# A minibinder against cyclic pyranopterin monophosphate synthase

Let's begin with the starting design, a 64-residue minibinder with three helices. It laid the first two across a helical face of its target, bacterial cyclic pyranopterin monophosphate synthase. All the structures and binding effects I'll describe were computed rather than measured, so they may be mistaken.

Here is the target: MTKKLSHYDSEGRARMVDVSSKRQTAREAEASAFVRMKPAVLRALPSNPKGDPLEVARMAGIMGAKRTSELIPMCHPLPLSHIAVTLRVCENGVAIASKVKTTAETGVEMEALVAASVAALTVYDMCKALDKGIEIREVMLERKSGGKSGDYERKKKRK

And here is the starting design: MAFTPEEEESIERLLRRMITNGYIADARRFLEQFLEDNDDDSPESRRRWREIFNRALRAYRRRQ

In silico complex, binder last:
Amino acid sequence: MTKKLSHYDSEGRARMVDVSSKRQTAREAEASAFVRMKPAVLRALPSNPKGDPLEVARMAGIMGAKRTSELIPMCHPLPLSHIAVTLRVCENGVAIASKVKTTAETGVEMEALVAASVAALTVYDMCKALDKGIEIREVMLERKSGGKSGDYERKKKRK
Amino acid sequence: MAFTPEEEESIERLLRRMITNGYIADARRFLEQFLEDNDDDSPESRRRWREIFNRALRAYRRRQ
Repeated sequence: MTKKLSHYDSEGRARMVDVSSKRQTAREAEASAFVRMKPAVLRALPSNPKGDPLEVARMAGIMGAKRTSELIPMCHPLPLSHIAVTLRVCENGVAIASKVKTTAETGVEMEALVAASVAALTVYDMCKALDKGIEIREVMLERKSGGKSGDYERKKKRK
Repeated sequence: MAFTPEEEESIERLLRRMITNGYIADARRFLEQFLEDNDDDSPESRRRWREIFNRALRAYRRRQ
């Protein structure tokens, strides 16, 4: 059974999290996403005339993390100290990883998720003319540390 | 937080490629979004980025 969600009262109504009494601590989060597409589209990435989709998506993800509170209504602005987005070409798509750090009263899980998500959407947008079947898959939190709710690390599974 | 020097090099490279290939409006919009997100928003920084853009644009126009 998961803990009570901080964005809902006992009747299930949405509410903002009150962070005025929390200590500022070092907090980190990592997220991932995968963008599935045809191998031929992957080979065409460097020749995109508007720029390499991986390079554009990296910058878009970083900018997205900075704008998380503008996109996710229950998230407060946080003073981010580190944002990293990496993208790697795989056989059937692009693997995306994000890492975000802050010193604040709340965690940065959403900032990491937004960074990975915006990067994935950017890859999609720049490649969609070549492959209508692109799928964004498995947007997930991979790890977080700091805060009262404790640390989390996603356990990898072998196939 | 401010963009790193490597991230700034990436932005400059992207702007030059868009402009060189004739995507001037896209490049201008991208630059404006970058400047809005850049914590280093001094007048000097803004002038530097606009000079980068304008130099690439002049080079594009000479080849038309």

In the middle of the site, the binder's F3, E7 and I11 covered a hydrophobic patch formed by the target's M59, I62 and M63. At one end, binder M1 nestled against target residues L80 through I83. At the other, the binder's R17, M18, N21, Y23 and D26 gathered around the target's P49–G51 loop. Salt bridges ran along the sides, from binder E6 and R13 to target R58 and E55, and from binder E36 and D37 to target R67.

Each mutant was made from, and compared with, the best design up to that point, which I'll call the working design.

## The first helix and the target's loop

For R17→K, the model expected binding to fall sharply. The binder's arginine had hydrogen-bonded to the backbone of target P46 and N48 while resting on G51. With lysine, the binder could not be placed reliably. Lysine keeps the charge but lacks arginine's broad, flat array of hydrogen-bond donors, which may have mattered in this particular background.

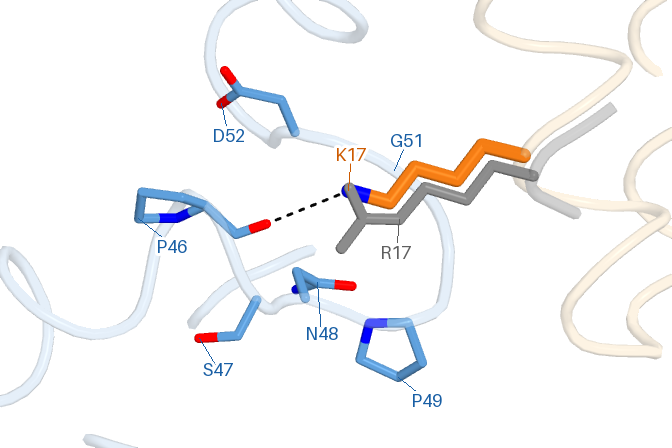
R17→K near target P46, N48 and G51, with the old side chain in gray, the new one in orange and target residues in blue. Each close-up shows one of several predicted models, with close polar atoms joined by dashes; a bond that most other predictions lack is treated as absent in the text.

The binder bearing E7→L, R17→S, F34→I and D37→Q was predicted to stick far worse than the working design, and its position became uncertain. Previously, binder E7 had lain against target M59 and I62, F34 had grazed M63, and D37 had engaged M63, K66 and R67. Serine was probably too short to reach the target loop as R17 had, but any of these mutations could have contributed.

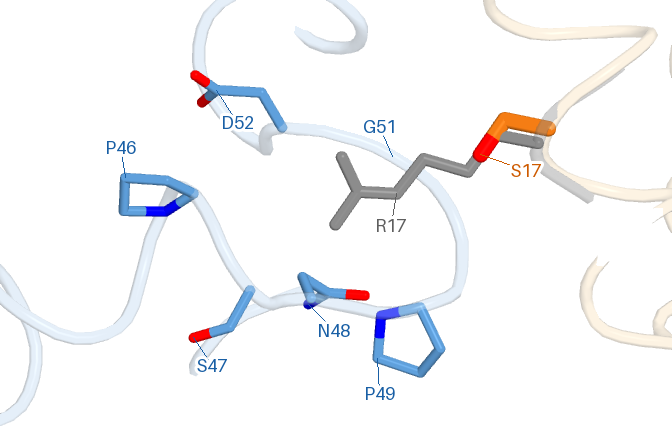
R17→S near target P46, N48 and G51, with the mutant overlaid on the earlier design's pose.

The mutant carrying R13→I and Y23→N underperformed the working design by a wide computed margin. No trustworthy arrangement emerged. Isoleucine could not replace the binder's salt bridge to target E55, and asparagine offered less surface than the ring that had covered target P49 and K50. We can't separate those possible costs.

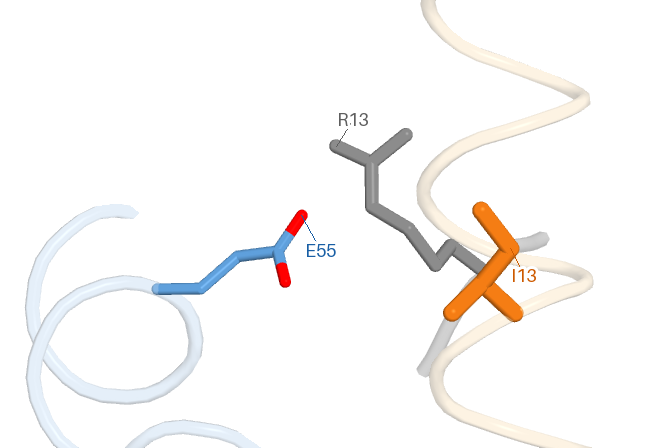
R13→I beside target E55, with the mutant superimposed on the earlier design's pose.

Versus the working design, the M18→W mutant was probably about as good a binder, according to the model. Methionine had leaned on target K50, and tryptophan kept that contact, added a hydrogen bond to its backbone and reached target V56. But binder D26 lost its salt bridge to K50, and binder R17 and N21 gave up some contact with the loop. The gains and losses apparently cancelled, and the starting design stayed.

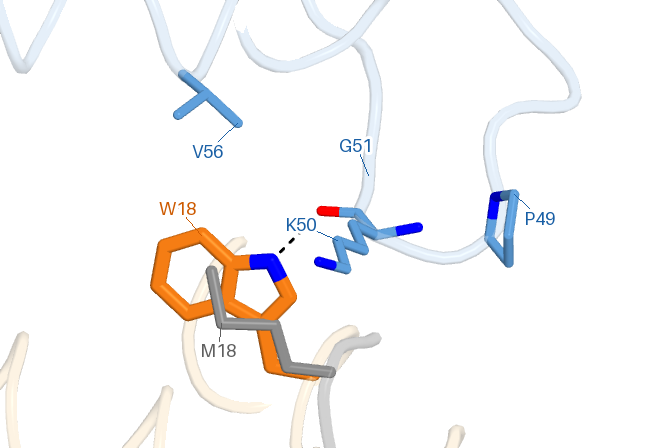
M18→W among target P49, K50, G51 and V56.

## The target's R67 and K50

So here's the deal with the D37→N mutant: it was predicted to bind better. The binder's aspartate had formed a salt bridge with target R67. Asparagine instead hydrogen-bonded to that arginine and lay against it, keeping both the contact with target M63 and the backbone hydrogen bond to K66. With binder E36 already pairing with R67, a second negative charge may have been unnecessary. This became the working design.

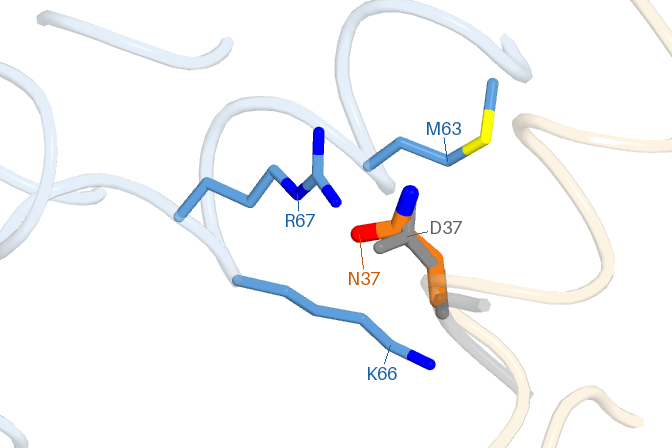
D37→N beside target M63, K66 and R67.

For M18→W on this new background, the model expected binding to fall. Once more, tryptophan extended methionine's contact with target K50 to include a backbone hydrogen bond and contact with V56. Once more, binder D26 lost its salt bridge, and binder N21 stopped resting on target P49. The contacts don't tell us why a similar trade came out worse here.

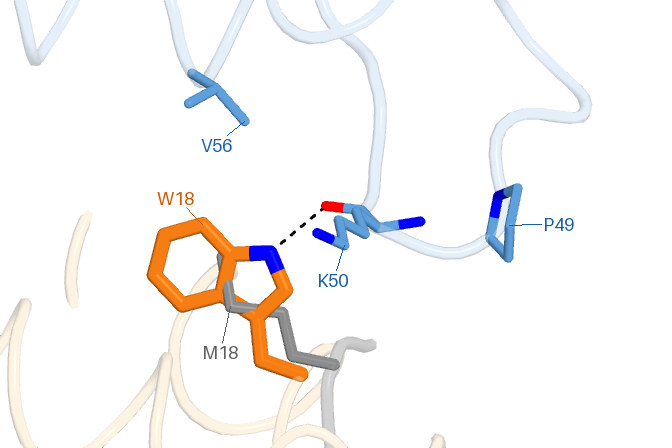
M18→W next to target P49, K50 and V56.

## Across the central patch and its borders

The binder bearing F3→I, S10→M, M18→Q and D26→W was modelled as sticking far worse, with no dependable placement. In the working design, binder F3 had touched target I62 and M63, S10 had hydrogen-bonded to E55, and M18 and D26 had both met K50. Losing the serine hydroxyl and the aspartate charge could have hurt, though neither change was tested alone.

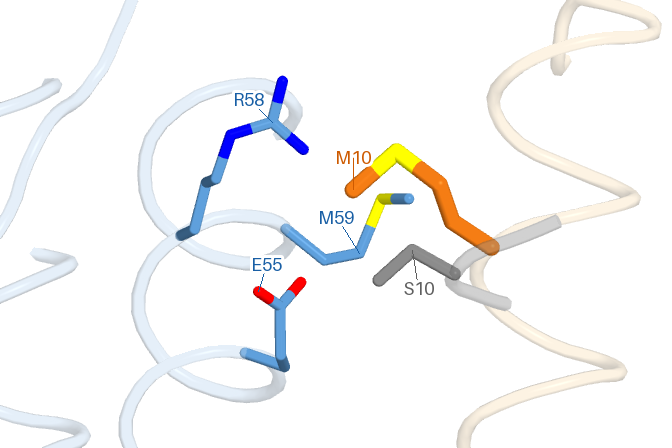
S10→M near target E55, R58 and M59.

The M18→I mutant fell far short of the working design in the prediction. Like methionine, isoleucine rested on target K50, and elsewhere binder S10 merely stopped lying against target E55. That hardly explains so large a drop. Perhaps a side chain branched close to the backbone fitted this spot poorly.

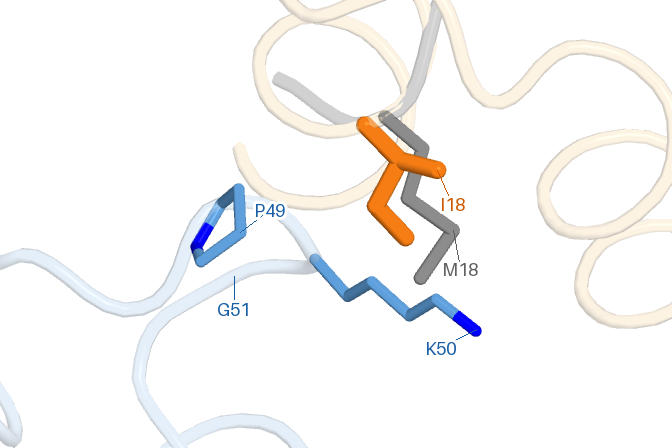
M18→I beside target P49, K50 and G51.

Versus the working design, the mutant with S10→Y, L14→E, D26→Q and E36→D was expected to be much the weaker binder. It had no convincing docked position, so we can only reason from the old contacts. Binder L14 had sat against target E55 and V56, where glutamate would bring like charges together. Tyrosine might have crowded the small serine's place beside E55, while the other mutations removed the charge facing target K50 and shortened the side chain reaching R67.

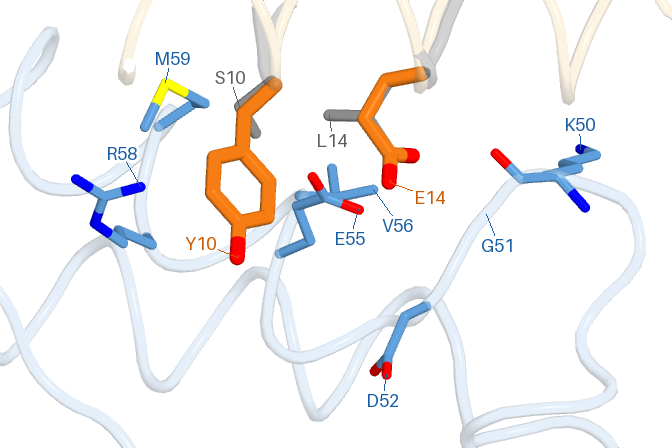
S10→Y and L14→E near target E55, V56 and M59, with the mutant overlaid on the earlier design's pose.

Here's the story with E7→M and D26→E: predicted binding was far worse, and the model couldn't settle on a placement. Methionine might seem a natural replacement for binder E7 against target M59 and I62, and glutamate kept the charge that had paired with target K50. The old contacts offer no clear explanation. The working design still carried only D37→N.

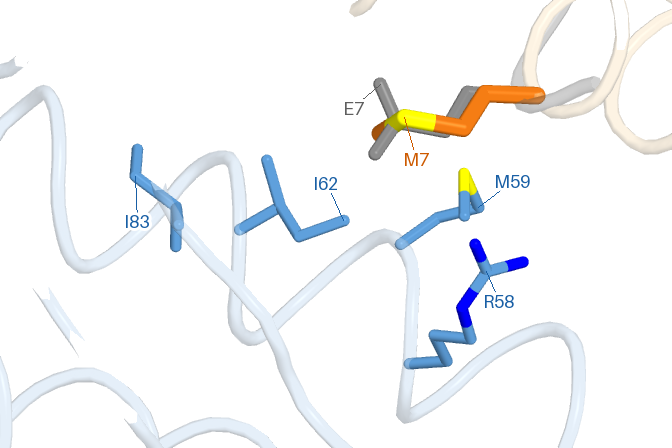
E7→M near target R58, M59, I62 and I83, with the mutant superimposed on the earlier design's pose.

## Along the target helix, from E55 to R67

For R13→Y together with N37→L, the model expected binding to rise. The binder's tyrosine exchanged the salt bridge to target E55 for a hydrogen bond to D52 and close contact with both. Leucine gave up the hydrogen bonds to target K66 and R67 but stayed against M63 and R67, plausibly suiting the methionine and the arginine's hydrocarbon stem. Meanwhile, binder R17 lost its hydrogen bonds to the target loop. Neither mutation can take sole credit, and both went into the working design.

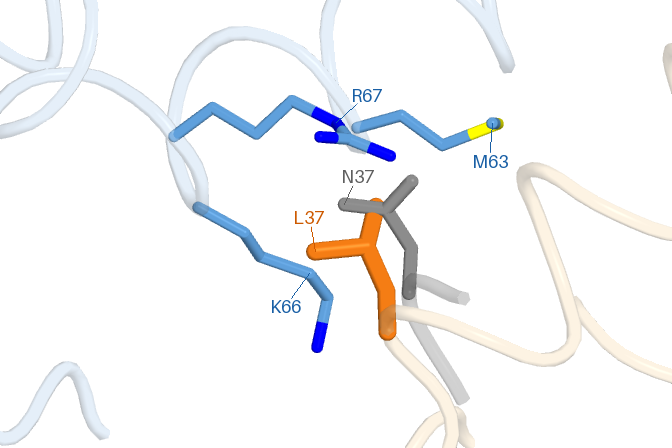
N37→L beside target M63, K66 and R67.

The binder bearing Y13→R, L14→I, R17→K and D39→P was predicted to stick better than that working design, and replaced it. Binder R13 recovered its salt bridge with target E55. Isoleucine covered target E55, V56 and M59 as leucine had, and binder position 39, in a loop, made no lasting target contact before or after.

Notice that R17→K, so costly earlier, was part of this improvement. By now the arginine only rested on target G51, which lysine also did, so there may have been little left to lose. Which mutation brought the gain remained unresolved.

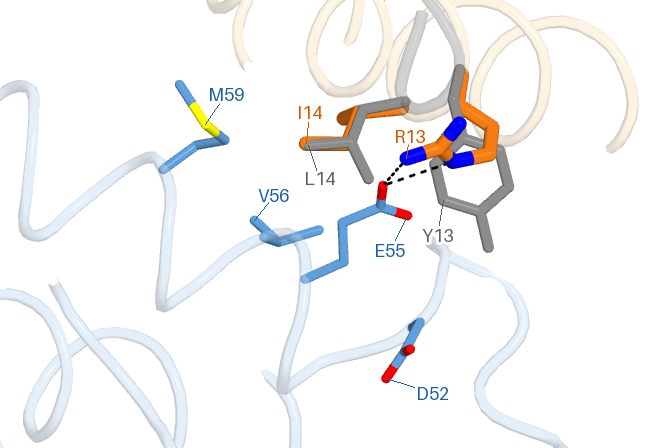
L14→I and Y13→R near target D52, E55, V56 and M59.

## The K50 loop and the M63 side

In the computed comparison, the mutant with M18→W and E51→A performed much like the working design and was not kept. Binder M18 had only brushed target K50, whereas tryptophan hydrogen-bonded to its backbone and pressed against K50 and V56. In exchange, binder N21 and Y23 no longer rested on target P49, and binder D26 lost its salt bridge. Position 51, on the binder's third helix, had no persistent target contact either way.

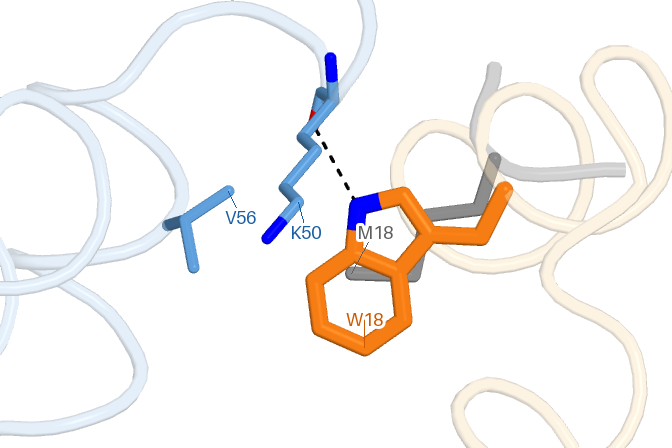
M18→W with target K50 and V56.

Versus the working design, the mutant pairing M18→W with R50→Y was predicted to be about equally good, and was also set aside. Binder position 50 made no steady contact as either residue. Tryptophan gained the same contacts with target K50 and V56, with the same losses around the loop, again suggesting an even trade.

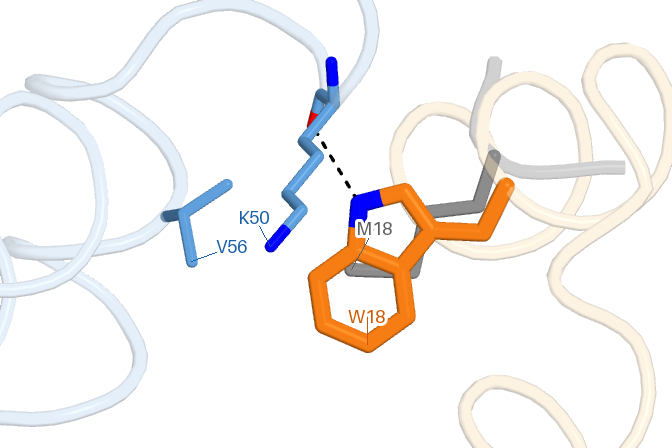
M18→W alongside target K50 and V56.

So here's the deal with Q33→E and R61→E: modelled binding was about the same, and the working design stood. Binder Q33 had skimmed target M63 and R67, and glutamate formed a salt bridge with R67. Binder position 61 had no regular target contact before or after. Perhaps the new bridge added little because binder E36 already served that arginine.

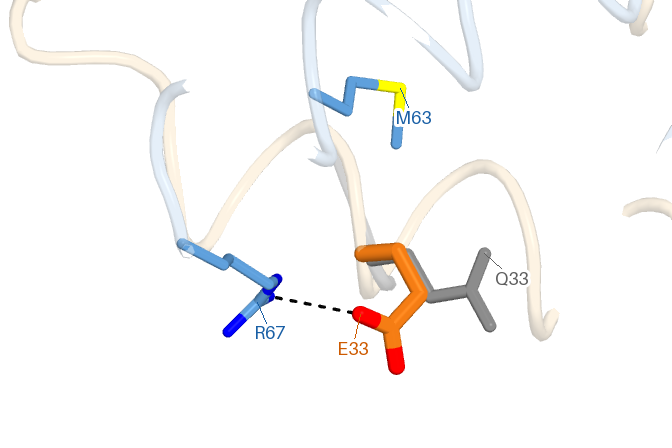
Q33→E beside target M63 and R67.

For F3→L, N21→D, F30→I and E36→Q, the model expected binding to fall steeply, and it found no reliable way to seat the binder. Binder F3 had covered target M59, M63 and K66, and F30 had also met M63, so smaller side chains might have left that patch exposed. Aspartate could not donate asparagine's hydrogen bond to the backbone of target P49, and glutamine lacked the charge for R67. Any of these could have mattered.

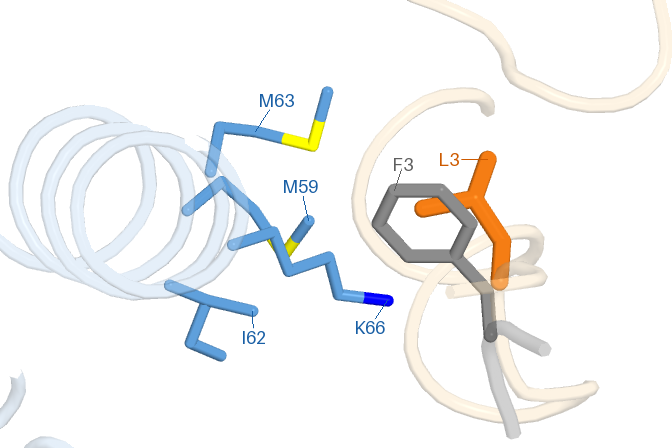
F3→L among target M59, I62, M63 and K66.

## The interface as a whole

The best design overall came from the mutant with Y13→R, L14→I, R17→K and D39→P. Its net changes from the start were L14→I, R17→K, D37→L and D39→P, and it was predicted to bind far better than the starting design.

Here is its sequence: MAFTPEEEESIERILRKMITNGYIADARRFLEQFLELNPDDSPESRRRWREIFNRALRAYRRRQ

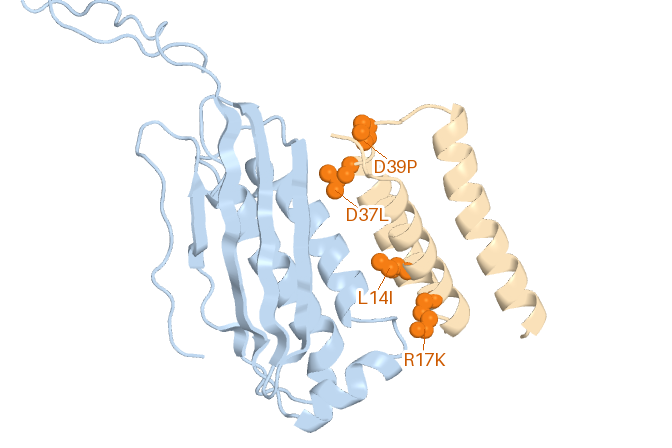
The whole final complex, with the target in pale blue, the binder in pale orange and side chains that differ from the start as orange spheres.

So what did this target want? The predictions favored a covered hydrophobic center, with binder F3, E7, I11, I14 and F30 over target V56, M59, I62 and M63. Around it, they favored complementary charges: binder E6, R13, D26 and E36 facing target R58, E55, K50 and R67, respectively. Small polar side chains, binder S10 and N21, supplied hydrogen bonds. None of these positions was mutated alone, so their individual importance is an inference.

At binder position 37, the predictions favored a neutral side chain, with asparagine helping on its own and leucine carried forward alongside another mutation. At position 18, they supported keeping methionine, since isoleucine was much worse and tryptophan never brought a gain. At position 17, a long positive side chain persisted, with lysine tolerated in a later background where arginine's hydrogen bonds had already gone.

Finally, the predictions argued against disturbing several polar partners and hydrophobic contacts at once, and against counting a new contact as progress before checking what its neighbors had lost.